Target, NrdH-redoxin from an Anaerolineales bacterium: MNQEQQLIVYTKSWCGDCHRTKRLLDNYEIPYQEIDAEADPAHGQYIAGLNGGQERVPTLIFPDGSIMVEPSDAALSERLGLTAEDGDWGI

Starting nanobody (numbered sequentially, not by an antibody scheme): QVQLVETGGGLVQPGGSLKLSCAASGSDISLYIMGWYRQAPGKQRELVATMYLNGNTRSEDSVKGRFTISRDNAKNTVYLQMNSLKPEDTAVYYCNARDPLNPSLNYWGQGTQVTVSS

Predicted complex (target, then binder):
Amino acid sequence: MNQEQQLIVYTKSWCGDCHRTKRLLDNYEIPYQEIDAEADPAHGQYIAGLNGGQERVPTLIFPDGSIMVEPSDAALSERLGLTAEDGDWGI
Amino acid sequence: QVQLVETGGGLVQPGGSLKLSCAASGSDISLYIMGWYRQAPGKQRELVATMYLNGNTRSEDSVKGRFTISRDNAKNTVYLQMNSLKPEDTAVYYCNARDPLNPSLNYWGQGTQVTVSS
Repeated sequence: MNQEQQLIVYTKSWCGDCHRTKRLLDNYEIPYQEIDAEADPAHGQYIAGLNGGQERVPTLIFPDGSIMVEPSDAALSERLGLTAEDGDWGI
Repeated sequence: QVQLVETGGGLVQPGGSLKLSCAASGSDISLYIMGWYRQAPGKQRELVATMYLNGNTRSEDSVKGRFTISRDNAKNTVYLQMNSLKPEDTAVYYCNARDPLNPSLNYWGQGTQVTVSS
């Protein structure tokens, strides 16, 4: 696996959905690169192009090129192969 | 490419124990969701236990309390400790590594036979 081909997550400051999505990724230690969509106008333009001209966050870009825009935790968990019975974990 | 090799299978009496090993090469297993599956003759392959990237584990209800998945990152190896074995546990056991970010990166070992017979 090429480390430069990680999950990319576009976010904005003060974005509640971005915080929720990052918490899911962090809880499972899924590696990702976070890009502040407000740091460069090109970022906002790029993610708007992915969503019919609307700049929506969080926008997730997977290494295979697939994209999820504002996913629910359930949809993201399913995409990542995580189970819906998260409370049954044994360690 | 990740290569997985299972060992530790064999013939055991009911109530006995076995510990399976899955040695990985070609990549670090801490980057993958690791799984143990089994397939009995004439049946579909079924999930037995899972180890997630953060070290959390899950066992299927049919083996919960009897089978435990663990890993040793320094040895790049995943284990399945199987206790209180029953004839119904007879199967070929397979190790699996799955990349959560790229589903096409899904690797299987060759399997190891476990036979529980009186």

All structures and effects on binding described here are computed, not measured.

## Variant 1

Arg58 to Tyr, Arg98 to Phe and Pro103 to Phe, when placed in the starting nanobody, shift predicted binding unfavorably. In this first parent, Pro103 in CDR3 rests against target Arg79, while Arg58 grazes target Thr83 and Glu85, and Arg98 grazes target Gly81. The variant cannot be placed reliably on the target, so the loss cannot be traced to any one new aromatic ring. The parent is kept.

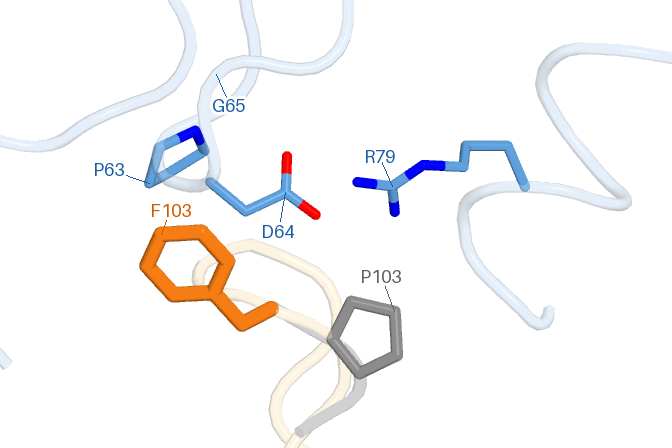
Pro103 to Phe, laid onto the parent's pose, with the old side chain gray, the new one orange, and target Pro63, Asp64, Gly65 and Arg79 blue. The close-ups each come from a single predicted structure, whose polar contacts are dashed; the description keeps to bonds found in a majority of the models.

## Variant 2

Leu53 to Arg is predicted to render the binder less potent than the parent. Leu53 in CDR2 makes a nonpolar contact with target Ile30. A long, charged side chain may disturb that contact in this background, although the variant's binding mode is too uncertain to confirm it. Leu53 stays.

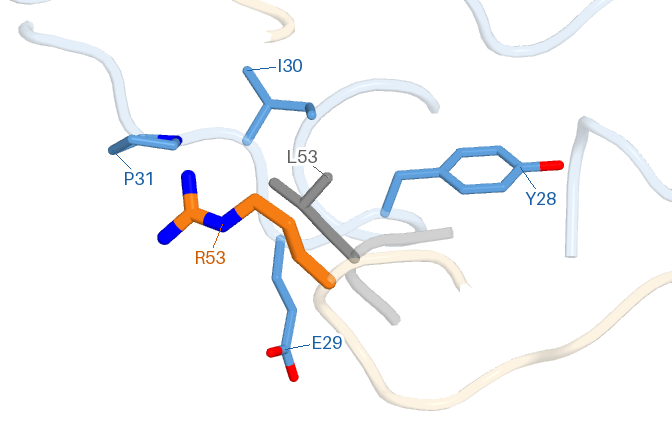
Leu53 to Arg, with target Tyr28, Glu29, Ile30 and Pro31.

## Variant 3

The predicted affinity conferred by Asn54 to Leu, Pro100 to Leu and Leu101 to Trp trails that of the parent. Binder Asn54 hydrogen-bonds to the backbone of target Asn27, which a leucine side chain cannot do. In CDR3, Pro100 lies against target Ile30 and Leu80, and Leu101 against target Leu7, Phe62 and Pro63. Larger residues may crowd this nonpolar patch, but the variant yields no dependable structure and the edits are not separated. All are dropped.

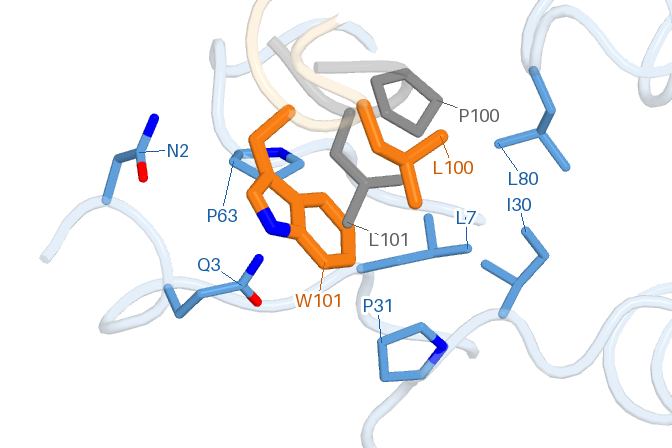
Leu101 to Trp and Pro100 to Leu, with target Asn2, Gln3, Leu7, Ile30, Pro31, Pro63 and Leu80.

## Variant 4

The expected effect of Gly55 to Arg on affinity is beneficial. Neither residue at this CDR2 position holds a steady contact with the target, so direct contacts do not explain the gain. The binder shifts on the target, perhaps because replacing glycine restricts the loop. This variant becomes the parent.

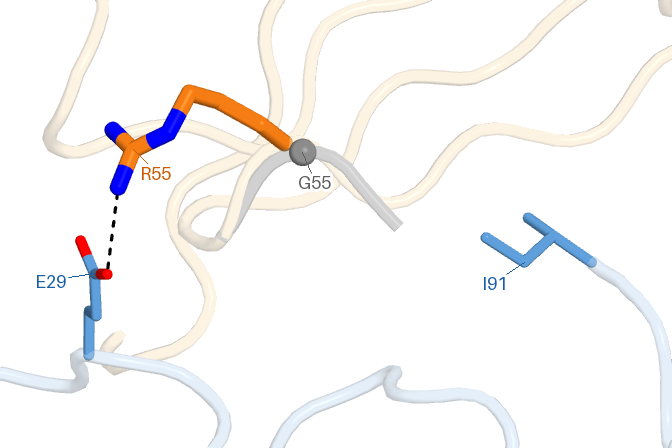
Gly55 to Arg, with target Glu29 and Ile91.

## Variant 5

Applied together, Leu53 to Arg and Pro103 to Arg are predicted to be detrimental to binding. In the parent, Leu53 only brushes target residues Tyr28 to Pro31. In the variant the binder moves, and both Arg53 and Leu101 lean on target Pro31. Where Pro103 lay against target Arg79, Arg103 brings a like charge close to it, which may offset the new contacts in this arrangement. The parent is retained.

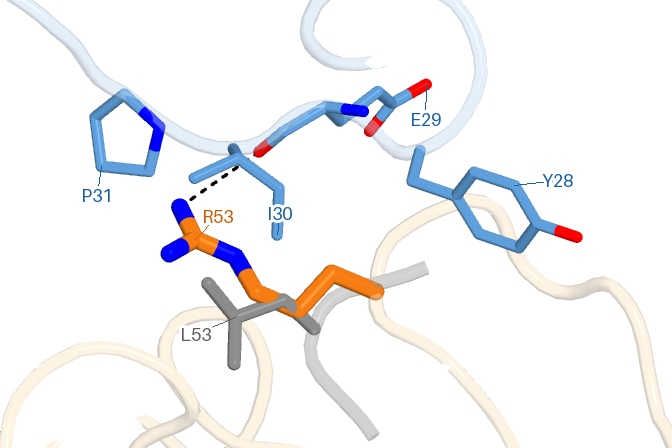
Leu53 to Arg, shown beside target Tyr28, Glu29, Ile30 and Pro31.

## Variant 6

Grafting Leu53 to Arg alone onto the parent loosens its modelled grip on the target. Leu53 has only light contacts to lose, yet the variant finds no well-defined position on the target. Arg53 is thus unfavorable in this parent even with Pro103 intact, and the edit is discarded.

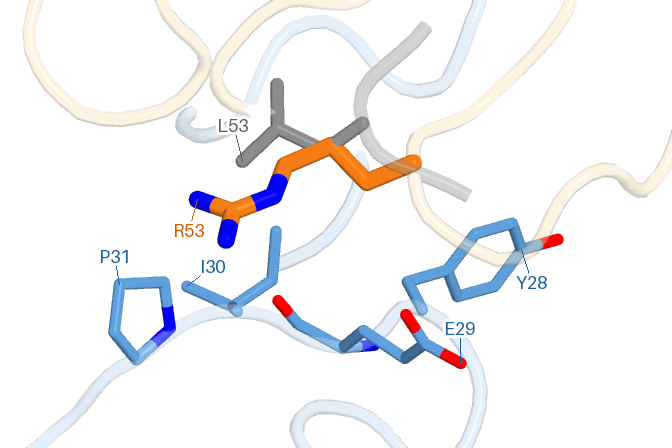
Leu53 to Arg, near target Tyr28, Glu29, Ile30 and Pro31.

## Variant 7

Tyr52 to Asp, Arg58 to Asn and Pro100 to Tyr, when placed in the parent, shift predicted binding very unfavorably. In the parent, Tyr52 sits against target Leu82, Arg58 forms a salt bridge with target Asp88, and Pro100 meets target Ile30 and Leu80. The edits put an acid by a nonpolar residue, remove the bridging charge and replace a compact ring with a bulky one. Any of these could contribute, and no trustworthy structure distinguishes them. None is carried forward.

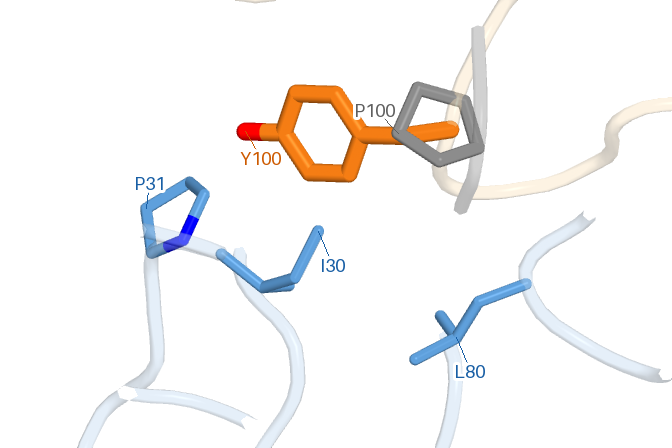
Pro100 to Tyr, laid onto the parent's pose, with target Ile30, Pro31 and Leu80.

## Variant 8

Tyr32 to Phe and Asn54 to Ala are expected to render the binder far less potent than the parent. Tyr32 in CDR1 has no stable target contact, whereas Asn54 bonds to the backbone of target Asn27 and lies along target Tyr28 and Glu29. Losing that amide is the more plausible cause, but neither edit is isolated and the variant's placement is uncertain. The parent stands.

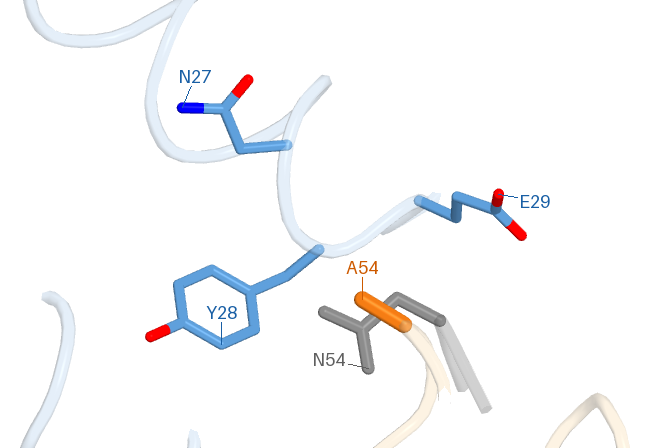
Asn54 to Ala, with target Asn27, Tyr28 and Glu29.

## Variant 9

The computed affinity conferred by Asp28 to Thr, Arg55 to Gly and Asp99 to Ser exceeds that of the parent. None of the replaced residues touches the target consistently, and of the new ones only Ser99 grazes it, at Gln5. The binder repositions, and its Pro100 gains a backbone hydrogen bond with target Arg79. Removing two acids may suit a site rich in Asp and Glu, though no single edit can be credited. All three pass into the new parent.

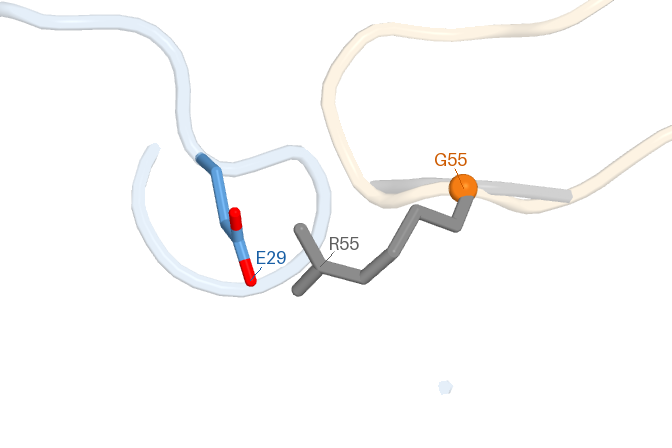
Arg55 to Gly, with target Glu29.

## Variant 10

The predicted effect of Gly55 to Arg with Thr57 to Ile on affinity is beneficial. Thr57 in CDR2 skims target Trp89, while Ile57 makes no persistent contact, nor does either residue at position 55. Elsewhere, binder Leu31 gains a contact with target Pro31. The benefit may be indirect, since the edited residues' contacts do not account for it. Both edits are kept.

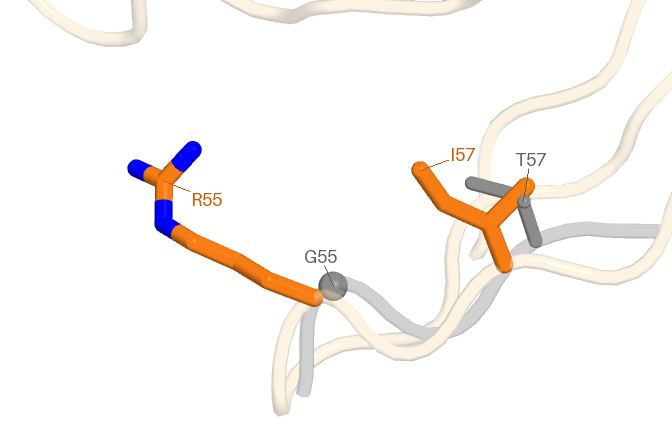
Thr57 to Ile and Gly55 to Arg, with no target residue near enough to be drawn.

## Variant 11

Applied to this binder, Leu53 to Glu is predicted to be roughly neutral for binding. Position 53 leaves target Ile30 and lies against target Glu29, despite their like charges. As the binder shifts, its Ile33 gains contacts with target Gly81 and Leu82, and its Tyr52 hydrogen-bonds to the Glu29 backbone. In exchange, binder Leu31 leaves target Pro31, and binder Asn54 releases target Asn27 and Tyr28. Gains and losses appear to cancel, and the parent is unchanged.

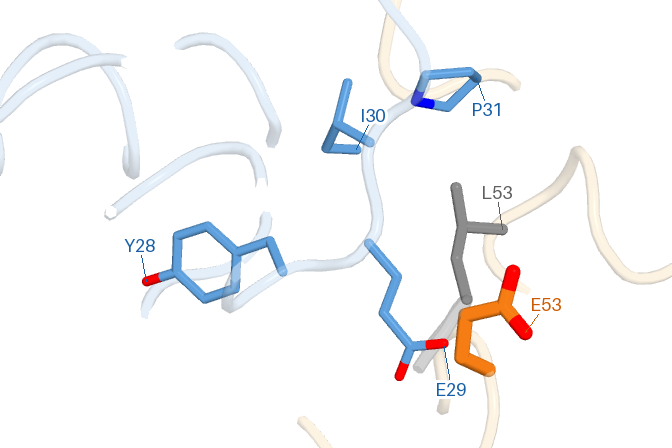
Leu53 to Glu, with target Tyr28, Glu29, Ile30 and Pro31.

## Variant 12

Grafting Leu31 to Arg, Leu53 to Arg and Pro103 to Arg onto the parent improves its predicted grip on the target. Position 31 in CDR1 gives up target Gln5 and Pro31 and just reaches Asn2. Position 53 moves from target Ile30 to Glu29, where arginine bonds to the backbone and offers a complementary charge. Arg103 keeps the contact with target Arg79, despite their like charges, and adds a backbone hydrogen bond with target Asp64. The binder resettles, bringing Ile33 onto target Gly81 and Leu82 and Tyr52 onto target Ile30, while Asn54 lets go of target Asn27, Tyr28 and Glu29.

The same edits at 53 and 103 are unfavorable in variant 5, so their effect probably depends on Arg31 or on the Thr28, Ile57 and Ser99 acquired since. This variant becomes the parent.

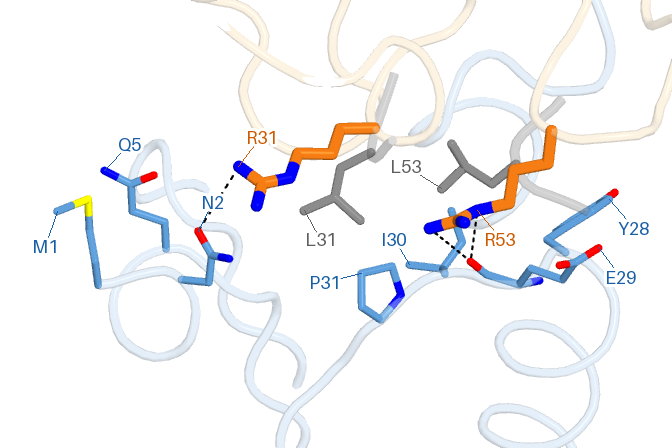
Leu53 to Arg and Leu31 to Arg, with target Met1, Asn2, Gln5, Tyr28, Glu29, Ile30 and Pro31.

## Variant 13

Ile57 to Thr, when placed in the parent, causes a large unfavorable shift in computed binding. Ile57 now rests on target Leu82, whereas the smaller, polar threonine holds no steady contact. The binder moves, parting Ile33 from target Leu82 and Tyr52 from target Ile30, and Arg53 no longer lies against target Glu29. Binder Asn54 regains target Tyr28. This single edit suggests that Ile57 steadies a nonpolar cluster around target Leu82, and the isoleucine is retained.

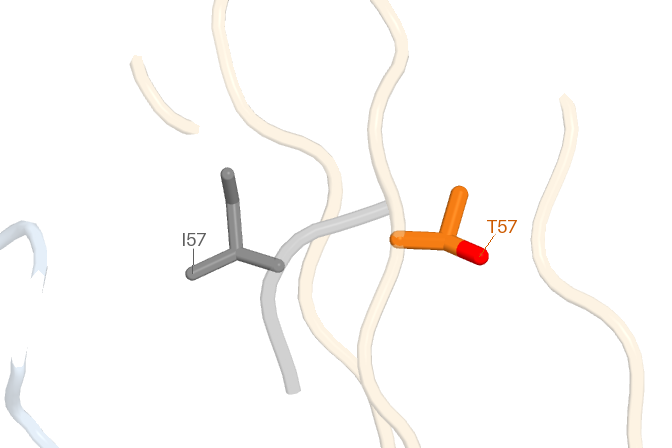
Ile57 to Thr, with the parent laid onto the variant's pose and no target residue close enough to show.

## Variant 14

Tyr52 to Pro, Leu101 to Pro and Asn102 to Asp are predicted to render the binder much less potent than the parent. Tyr52 spans target Ile30 and Leu82, while Leu101 nestles among target Leu7, Ile30, Phe62 and Pro63 and makes a backbone hydrogen bond with target Arg79. Prolines would shorten both side chains and could distort the loops. Asn102 touches target Asp64, which may repel an aspartate. With no reliable model of the complex, these remain possibilities. The edits are dropped.

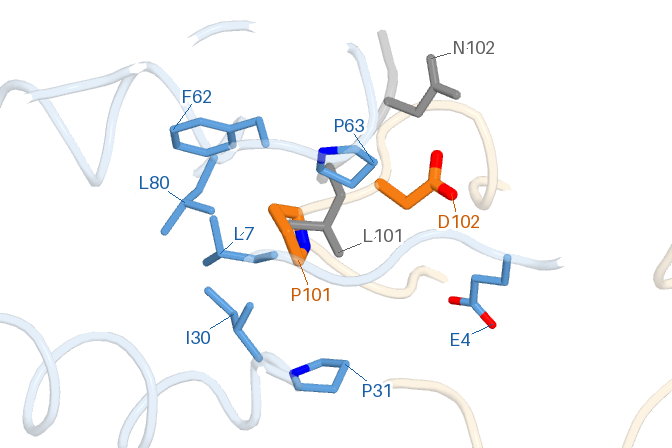
Leu101 to Pro and Asn102 to Asp, with target Glu4, Leu7, Ile30, Pro31, Phe62, Pro63 and Leu80.

## Variant 15

The modelled affinity conferred by Tyr52 to Leu, Ile57 to Leu and Arg98 to Phe falls far behind that of the parent. Leu52 only skims target Tyr28, Ile30 and Leu82, where tyrosine lies firmly on the latter two. Leu57 keeps target Leu82 and adds Tyr28, but binder Ile33 loses Leu82. Position 98 has no steady contact before or after. Poorer packing around target Ile30 and Leu82 is a plausible cause, though an indirect effect of Phe98 is not excluded. The parent is kept.

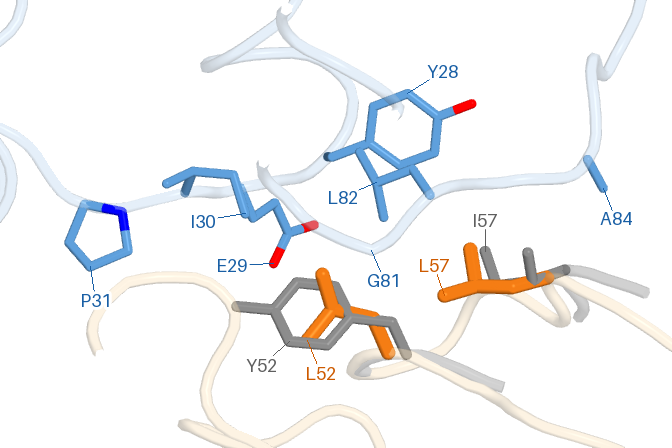
Ile57 to Leu and Tyr52 to Leu, with target Tyr28, Glu29, Ile30, Pro31, Gly81, Leu82 and Ala84.

## Variant 16

The expected effect of Arg53 to Gln, Arg55 to Tyr and Asn102 to Asp on affinity is detrimental. Gln53 still touches target Glu29 but lacks the bond to its backbone. Arg55 bonds to the backbone of target Asn27 and lies on Tyr28, whereas Tyr55 bonds to target Glu29 and lies on Trp89. Asp102 stays against target Asp64, now with a like charge. Each edit makes the binder more negative, which may collectively disfavor this acidic site. None is adopted.

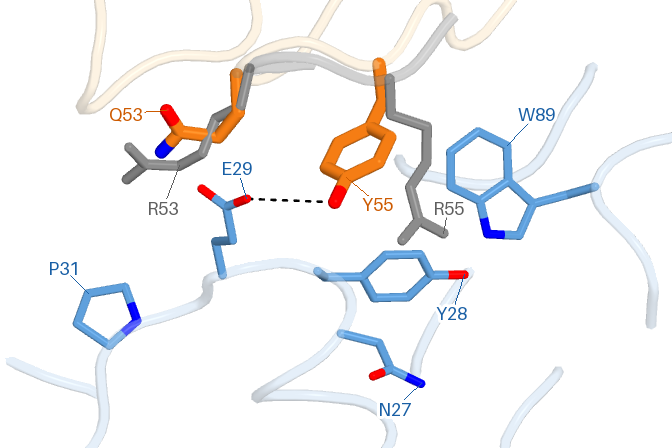
Arg55 to Tyr and Arg53 to Gln, with target Asn27, Tyr28, Glu29, Pro31 and Trp89.

## Final design and target preferences

The best design overall is variant 12: QVQLVETGGGLVQPGGSLKLSCAASGSTISRYIMGWYRQAPGKQRELVATMYRNRNIRSEDSVKGRFTISRDNAKNTVYLQMNSLKPEDTAVYYCNARSPLNRSLNYWGQGTQVTVSS

It carries Asp28 to Thr, Leu31 to Arg, Leu53 to Arg, Gly55 to Arg, Thr57 to Ile, Asp99 to Ser and Pro103 to Arg. Its predicted binding is far better than that of the starting nanobody, and its interface is modelled with confidence.

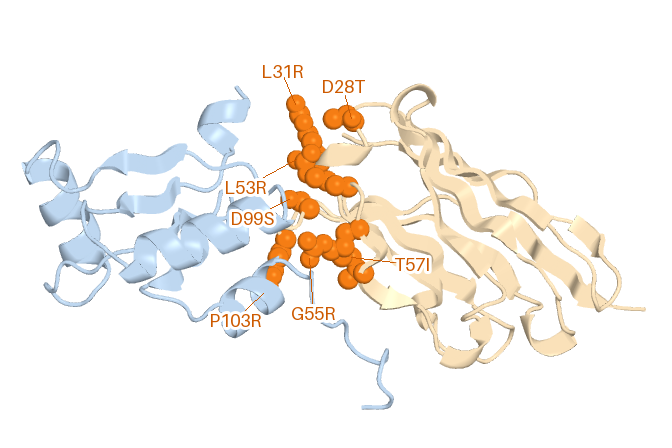
The final complex, with the target pale blue, the binder pale orange and side chains that differ from the start as orange spheres.

The predictions favor a binder that covers two adjoining nonpolar patches. Binder Ile33, Tyr52 and Ile57 gather around target Leu82, with the clearest evidence supporting isoleucine over threonine at 57. Binder Pro100 and Leu101 cover target Leu7, Ile30, Phe62, Pro63 and Leu80 and make backbone hydrogen bonds with target Arg79. An aromatic residue at 52, proline at 100 and leucine at 101 appear worth preserving, although their replacements are tested only in combination.

Around this core, the predictions favor positive or neutral polar residues. Arg53, Arg55 and Arg58 bond to the target backbone at Glu29, at Asn27, and at Ala84 and Glu85, respectively, while Asn102 and Arg103 engage target Asp64. Arginines at 53 and 103 depend on context, being part of a gain only in the final background. The predictions argue against thinning the packing around target Leu82, against resizing the residues at 100 and 101, and against combinations that place aspartate at binder position 52 or 102.